The target is a bacterial PPC domain-containing protein.

Target sequence: MKSKLIQTAPGGERTFVLVFDPGDEVLAGLEAFTTGHDVSAGTFTALGALSSVRFGFFDLERKEYESIEVMEQVEVLSLIGNVSRKEDGAVQVHPHIVVGKRDGTALGGHFMRGYVQPTLEVTLVEDPATLRRTFRPEIGIALIDLDEE

Starting binder: MSALEASFMRMVKATGEDRGLSDEKLEELAKLYLDRVAAFRPDDPELKAEVKEIYERFKKFLEERRQ

Predicted starting complex, target first:
């Protein structure tokens, strides 16, 4: 993965472009980048291709993700998400994906993992304010909490 | 160098080394990345061993450059 700071807004909010290389893992890379650059709130979008991908569906009754793996070359039709802070101050990357298979079938869900082949191009824009997530025991996942500072 | 280790080194360089982060912060980022990768296949002993070896080699690299 390579990166470039392409803009800093008057308020200090940064815009980055990240270009992932063959064999890079997308989620691990986004987490390391956002942690290393102290990104506490942001939005990202990406296009590219993967050699394999895993994504999921959150089952509200079981409070668990059900996952699907696609172990073949796919196009990234949409990879979008946000960056926030957990209650312990750690960065949380929350991405969703839609991929296209060779036959044009589209499928996706909550992004869990993906290996890049040959590239993934990400634009990450910081938000002007900090964004927090709070764990909701009644639901079983952390949700954005607009009442947190 | 394995494909995983090559990807790891590129990620650490792009996310921390080029920002001039401390060795302690670089070790933290390395552990964050490698733990995430290992978590995708928790029952894979070869992956777990590879991740551990990459982490130990990275710590040695940081130690040697301080000299």

All structures and binding outcomes here are computed predictions, with no measurements behind them.

## Design 1

The predicted effect of binder mutations M11Y and Y33F is reduced target engagement relative to the starting binder, our first template. In the template, M11 on helix 1 lies against target M1 and G29, and Y33 on helix 2 meets target A28. The variant has no reliable pose. A rigid ring may fit poorly in place of flexible methionine, but this design cannot separate the two mutations.

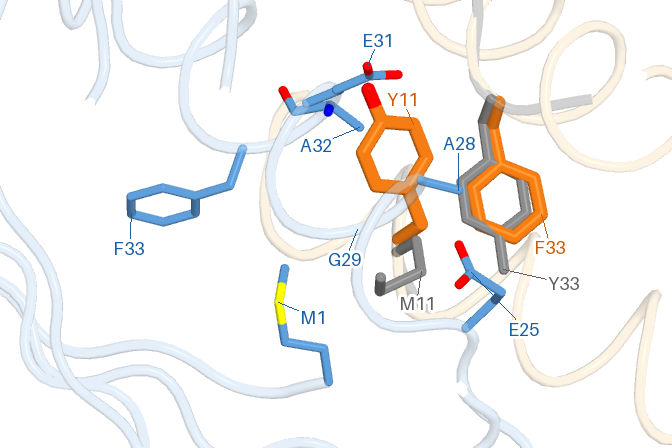
M11Y and Y33F overlaid on the template pose near target M1, A28 and G29, with old side chains gray, new ones orange and target residues blue. Throughout, dashed lines are the polar contacts of just the one model drawn; a bond that most other predictions lack is treated as absent in the text.

## Design 2

The binder receives M11Y and F40G, and the predicted outcome for binding is a large decline. Glycine removes the helix 2 ring that rests on target E25, L27 and R113, while tyrosine again adds bulk beside target M1 and G29. The complex cannot be modelled with confidence, and either mutation could be responsible.

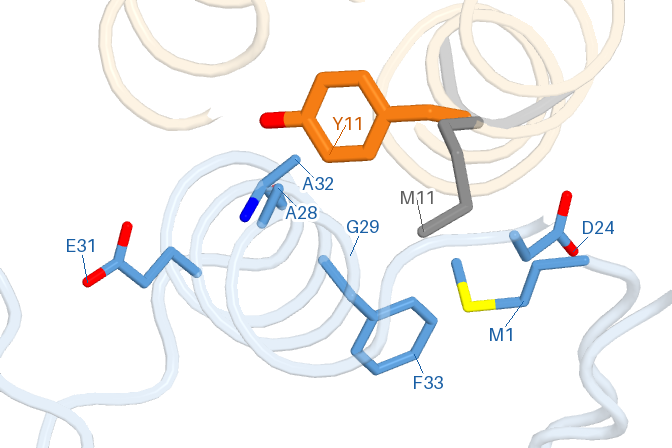
M11Y overlaid on the template pose near target M1, G29 and A32.

## Design 3

Variant L29I with K48A has higher predicted affinity than the template. On helix 2, L29 touches target A32, T35 and G36, and isoleucine keeps A32 and G36. Position 48, on helix 3, has no lasting target contact in either form. Elsewhere, binder A14 gains contact with target K2 and a backbone hydrogen bond to target S3, while binder T15 loses target A32. This suggests a subtle reseating, which cannot be assigned to either mutation alone. Both enter the template.

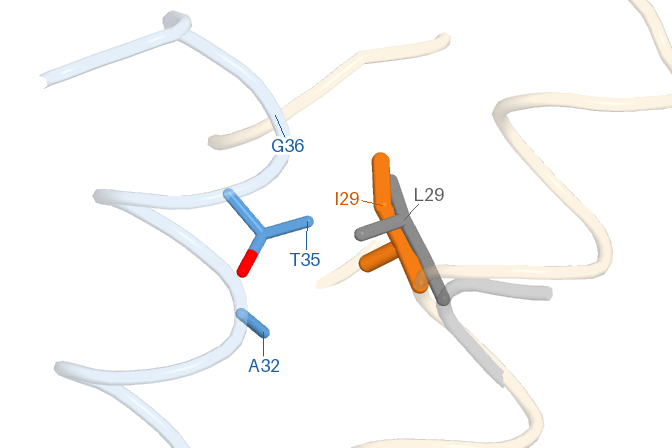
L29I beside target A32, T35 and G36.

## Design 4

With R10I and Y33F, modelled engagement is greatly reduced relative to the template. R10, on helix 1, forms salt bridges with target D21 and D24 and a hydrogen bond to the backbone of target P22. Isoleucine can do neither, whereas Y33F keeps the ring that covers target A28, G29 and A32. Losing arginine looks the likelier cause, though no dependable pose is available to check.

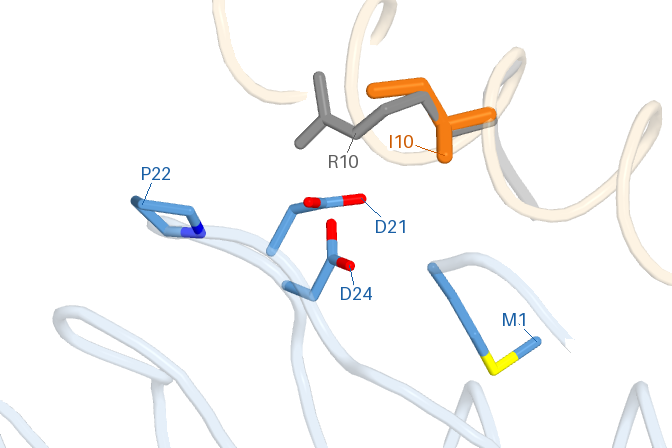
R10I overlaid on the template pose near target D21, P22 and D24.

## Design 5

T15W and K25Y are made in the binder, and predicted binding declines sharply. In the template, T15 on helix 1 sits against target F33, and K25 on helix 2 hydrogen bonds to the backbone of target T35. The variant's placement is uncertain. Tryptophan may overfill the threonine's space, and tyrosine may fail to reproduce the lysine's bond.

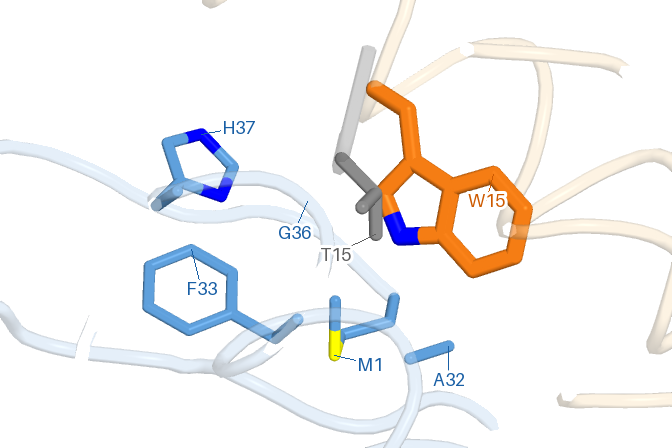
T15W among target A32, F33, G36 and H37.

## Design 6

Variant S7Y with L32R has lower computed affinity than the template. S7, on helix 1, hydrogen bonds to target D24 and the backbone of G23, while L32, on helix 2, lies along target E31 and T35. The variant docks differently: Y7 only grazes target H37, and R32 bonds to the backbone of target D88 and leans on G89 and A90. One or both larger side chains may disfavor the original pose.

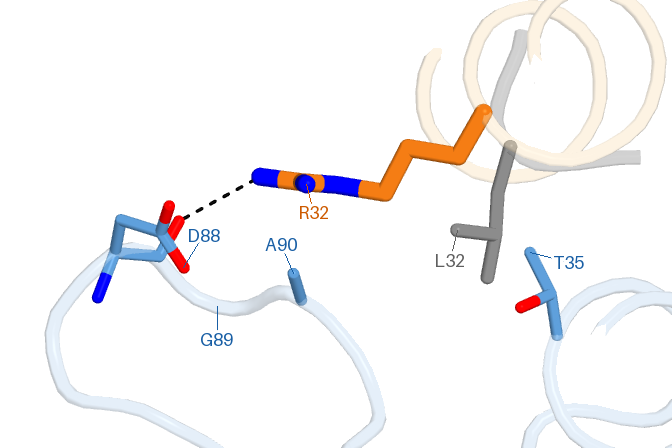
L32R near target D88, G89 and A90, with the old binder overlaid on the new pose.

## Design 7

The expected effect of L21F and Y33L is much reduced engagement. Binder loop residue L21 touches target G36, and binder Y33 spreads over target A28, G29 and A32. No clear pose emerges for the variant. Such small target residues leave a shallow surface that leucine may cover less well than a ring, though extra bulk in the loop could also matter.

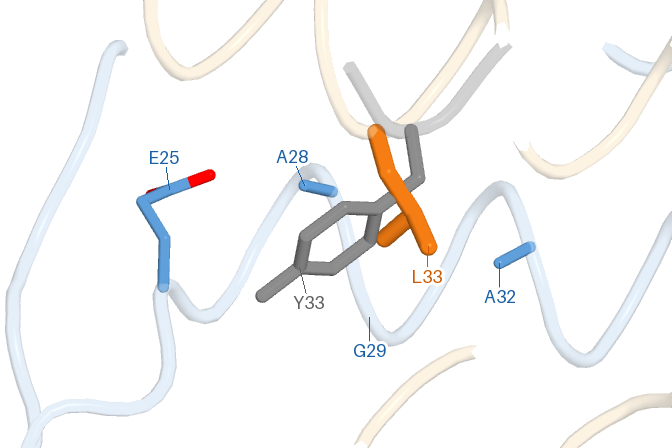
Y33L facing target A28, G29 and A32.

## Design 8

The binder takes A14L and I29T, and the computed outcome is a steep decline in binding. A14, on helix 1, tucks against target M1 and K2, its backbone bonded to target S3, while I29 meets target A32 and G36. Leucine could crowd the first site, and threonine offers less nonpolar surface at the second. Without a trustworthy pose, both remain conjectures.

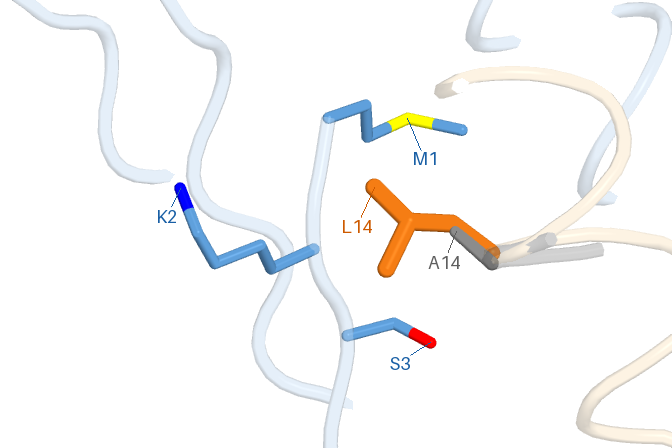
A14L overlaid on the template pose beside target M1, K2 and S3.

## Design 9

For variant M11F with R19S, predicted affinity is far lower than the template's. Binder M11 now contacts target M1 and A32. Binder loop residue R19 bonds to the backbone of target G36 and rests on H37, despite the nearby positive charge of target R14. The variant cannot be placed reliably. Serine probably lacks the reach for those contacts, and a ring at position 11 again accompanies a loss.

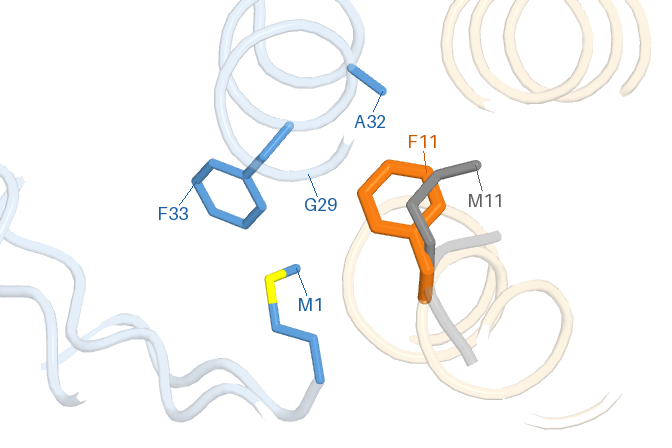
M11F near target M1, G29, A32 and F33.

## Design 10

R36N leaves predicted engagement greatly reduced relative to the template. R36, on helix 2, stretches across target L27 and A28 and forms a salt bridge with target E31. The new pose is uncertain, but this single mutation isolates the position. Short, neutral asparagine presumably gives up both the charge pairing and much of the packing.

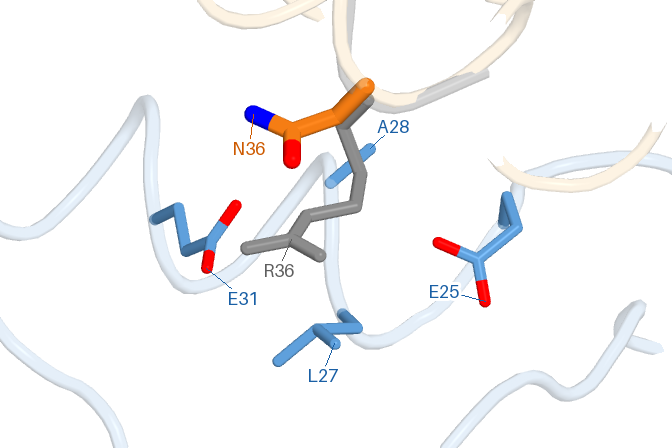
R36N overlaid on the template pose near target L27, A28 and E31.

## Design 11

One mutation is made, F40Q, and the predicted outcome for binding is an improvement. F40 lies against target E25 and R113. Glutamine keeps both contacts and adds hydrogen bonds to target E25 and the backbone of M112, while its own backbone bonds to target R113. This charged patch appears to suit hydrogen bonding better than a bulky nonpolar ring. F40Q joins the template.

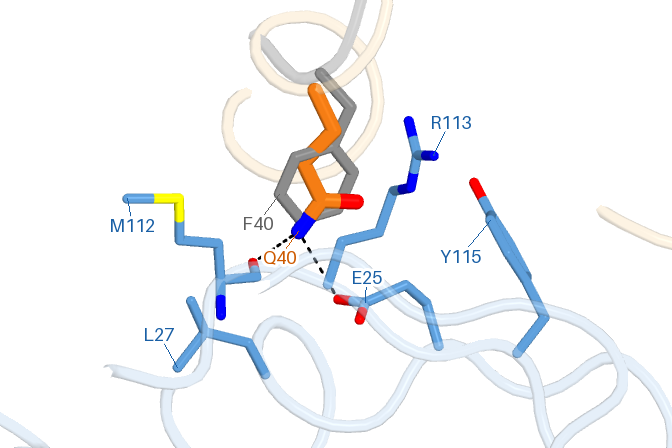
F40Q beside target E25, M112 and R113.

## Design 12

Variant L32D has far lower modelled affinity than the template. Binder L32 lies along target E31 and T35, and with aspartate there no convincing pose is found. The likely costs are lost nonpolar contact and repulsion from the negative charge of target E31.

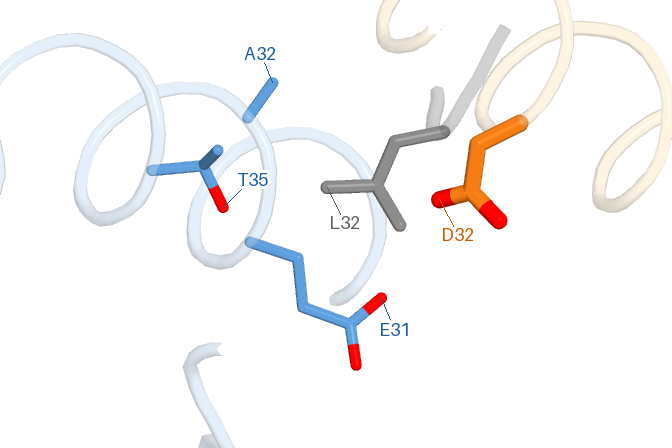
L32D next to target E31, A32 and T35.

## Design 13

The computed effect of R36F and Q40K is strongly reduced engagement. Phenylalanine cannot keep the salt bridge to target E31, and lysine replaces the amide that bonds to target E25 and M112. The variant's contacts are unresolved. Design 10 suggests that losing R36 could be enough, so lysine's own effect is unknown.

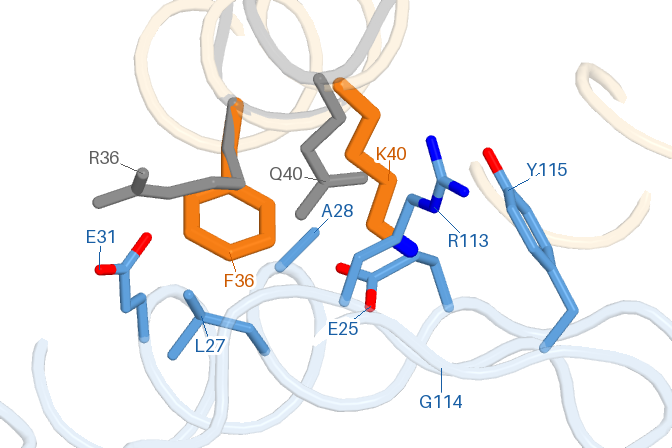
R36F and Q40K overlaid on the template pose near target E25, E31 and R113.

## Design 14

T15E and R36M are introduced, and expected binding falls steeply. Methionine might still span target L27 and A28, but it has no charge to pair with target E31. Glutamate, meanwhile, brings a charge to where threonine meets nonpolar target F33. Either could hurt, and the pose is too uncertain to tell.

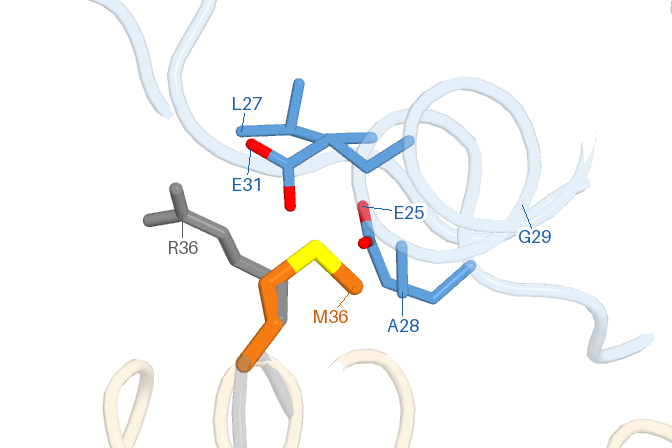
R36M overlaid on the template pose near target L27, A28 and E31.

## Design 15

Variant A3P has a predicted affinity similar to the template's. Neither residue makes persistent contact with the target, and proline is often tolerated this close to the start of a helix. Binder Q40 loses its bond to the backbone of target M112 at no evident cost. The template stays unchanged.

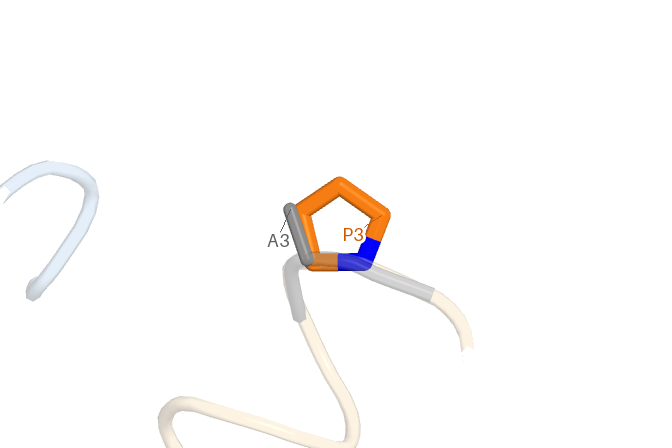
A3P, with no target residue close enough to be drawn.

## Design 16

With R36Y and Q40L, modelled engagement is much reduced relative to the template. Tyrosine lacks arginine's charge for target E31, and leucine's side chain cannot hydrogen bond to target E25 or M112. No dependable pose results. As in designs 10, 13 and 14, the missing arginine is a plausible cause, though leucine may contribute.

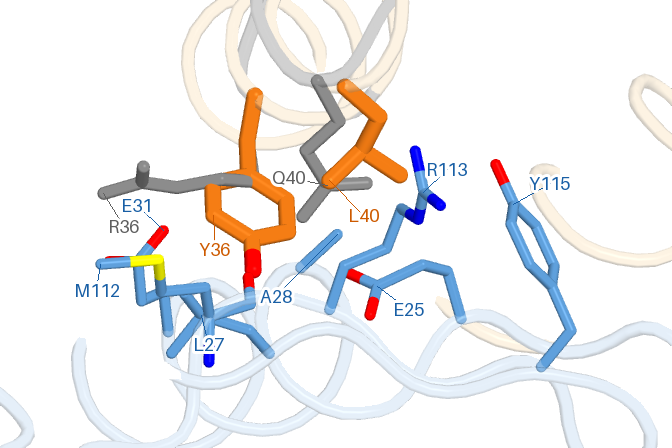
R36Y and Q40L overlaid on the template pose near target E25, E31, M112 and R113.

## Design 17

The binder receives Y33F and Q40G, and predicted binding improves. F33 covers target A28, G29 and A32 just as tyrosine does. G40 gives up glutamine's side-chain contacts but keeps the backbone hydrogen bond to target R113. These contacts do not explain the gain, and both mutations enter the template together. F33 or G40 also appears in designs 1, 2 and 4, which points suspicion there toward M11Y and R10I, although the templates differ.

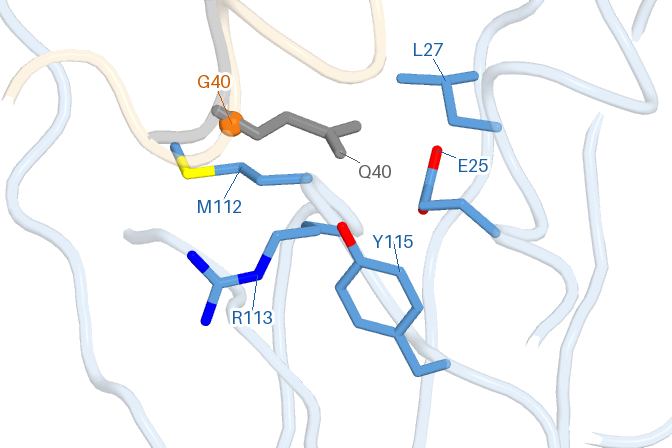
Q40G beside target E25, M112 and R113.

## Design 18

For variant S7N with T15E, computed affinity is far lower than the template's. Position 7 trades its hydrogen bond to target D24 for one to the backbone of G23, and position 15 leaves target F33 to bond with H37. Binder R19 also bonds to target H37 and moves clear of target R14, binder K25 gains a salt bridge with target D38, and binder E28 touches target T35. However, binder A14 loses its contact with target M1 and its backbone bond to H37. The new contacts apparently fail to make up for the close fit lost along helix 1.

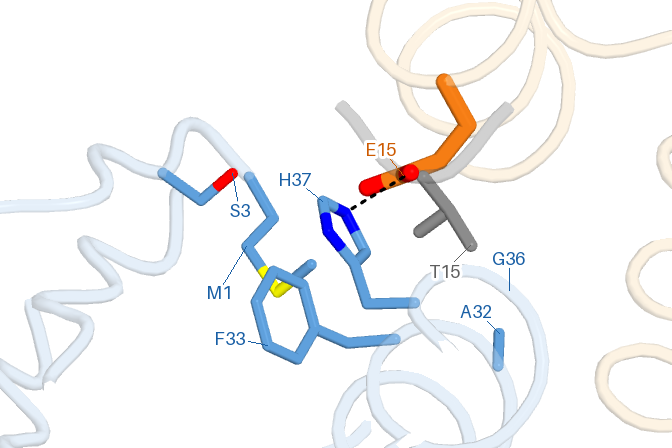
T15E among target M1, F33, G36 and H37.

## Design 19

The predicted effect of R19S and K25F is greatly reduced engagement. Binder R19 and K25 hydrogen bond to the backbones of target G36 and T35, respectively, near the end of a target helix, where positive side chains are often favorable. The variant has no well-defined pose. Serine is probably too short to reach, and the phenylalanine ring cannot donate such a bond.

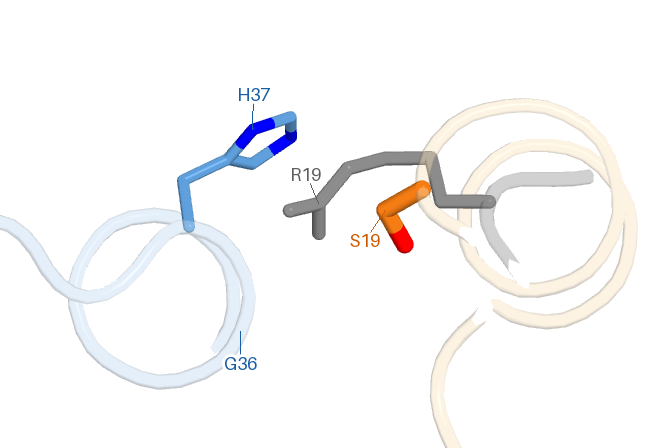
R19S overlaid on the template pose beside target G36 and H37.

## What the target wants

The best of the series is design 17. It differs from the start by L29I, Y33F, F40G and K48A, has a confidently modelled interface, and is predicted to bind far better.

Final binder: MSALEASFMRMVKATGEDRGLSDEKLEEIAKLFLDRVAAGRPDDPELAAEVKEIYERFKKFLEERRQ

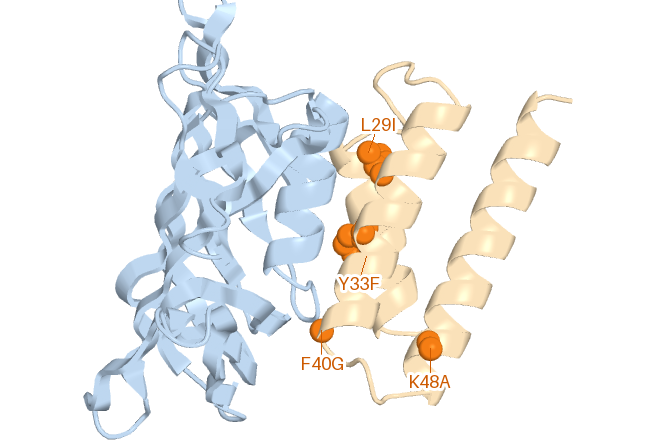
The final complex, with the target pale blue, the binder pale orange and side chains that differ from the start as orange spheres.

On binder helix 2, the predictions favor arginine at 36 to pair with target E31 and nonpolar leucine at 32 alongside it, both supported by single mutations. They also favor an aromatic ring at 33 over target A28, G29 and A32, and isoleucine at 29, tested only together with K48A. At 40, glutamine, or glycine alongside F33, fares better than phenylalanine, and both allow a backbone bond to target R113.

For the remaining contacts, the evidence comes from paired mutations and is less certain. The predictions favor serine at 7 and arginine at 10 for the acidic patch of target D21 and D24, flexible methionine at 11, and small residues at 14 and 15 against target M1 and F33. Long, positive side chains at 19 and 25 reach the target backbone.

The changes to avoid, by these predictions, are replacing binder R36 or placing an acid at 32, and probably also putting rings at 11, bulk at 14, or bulk or negative charge at 15.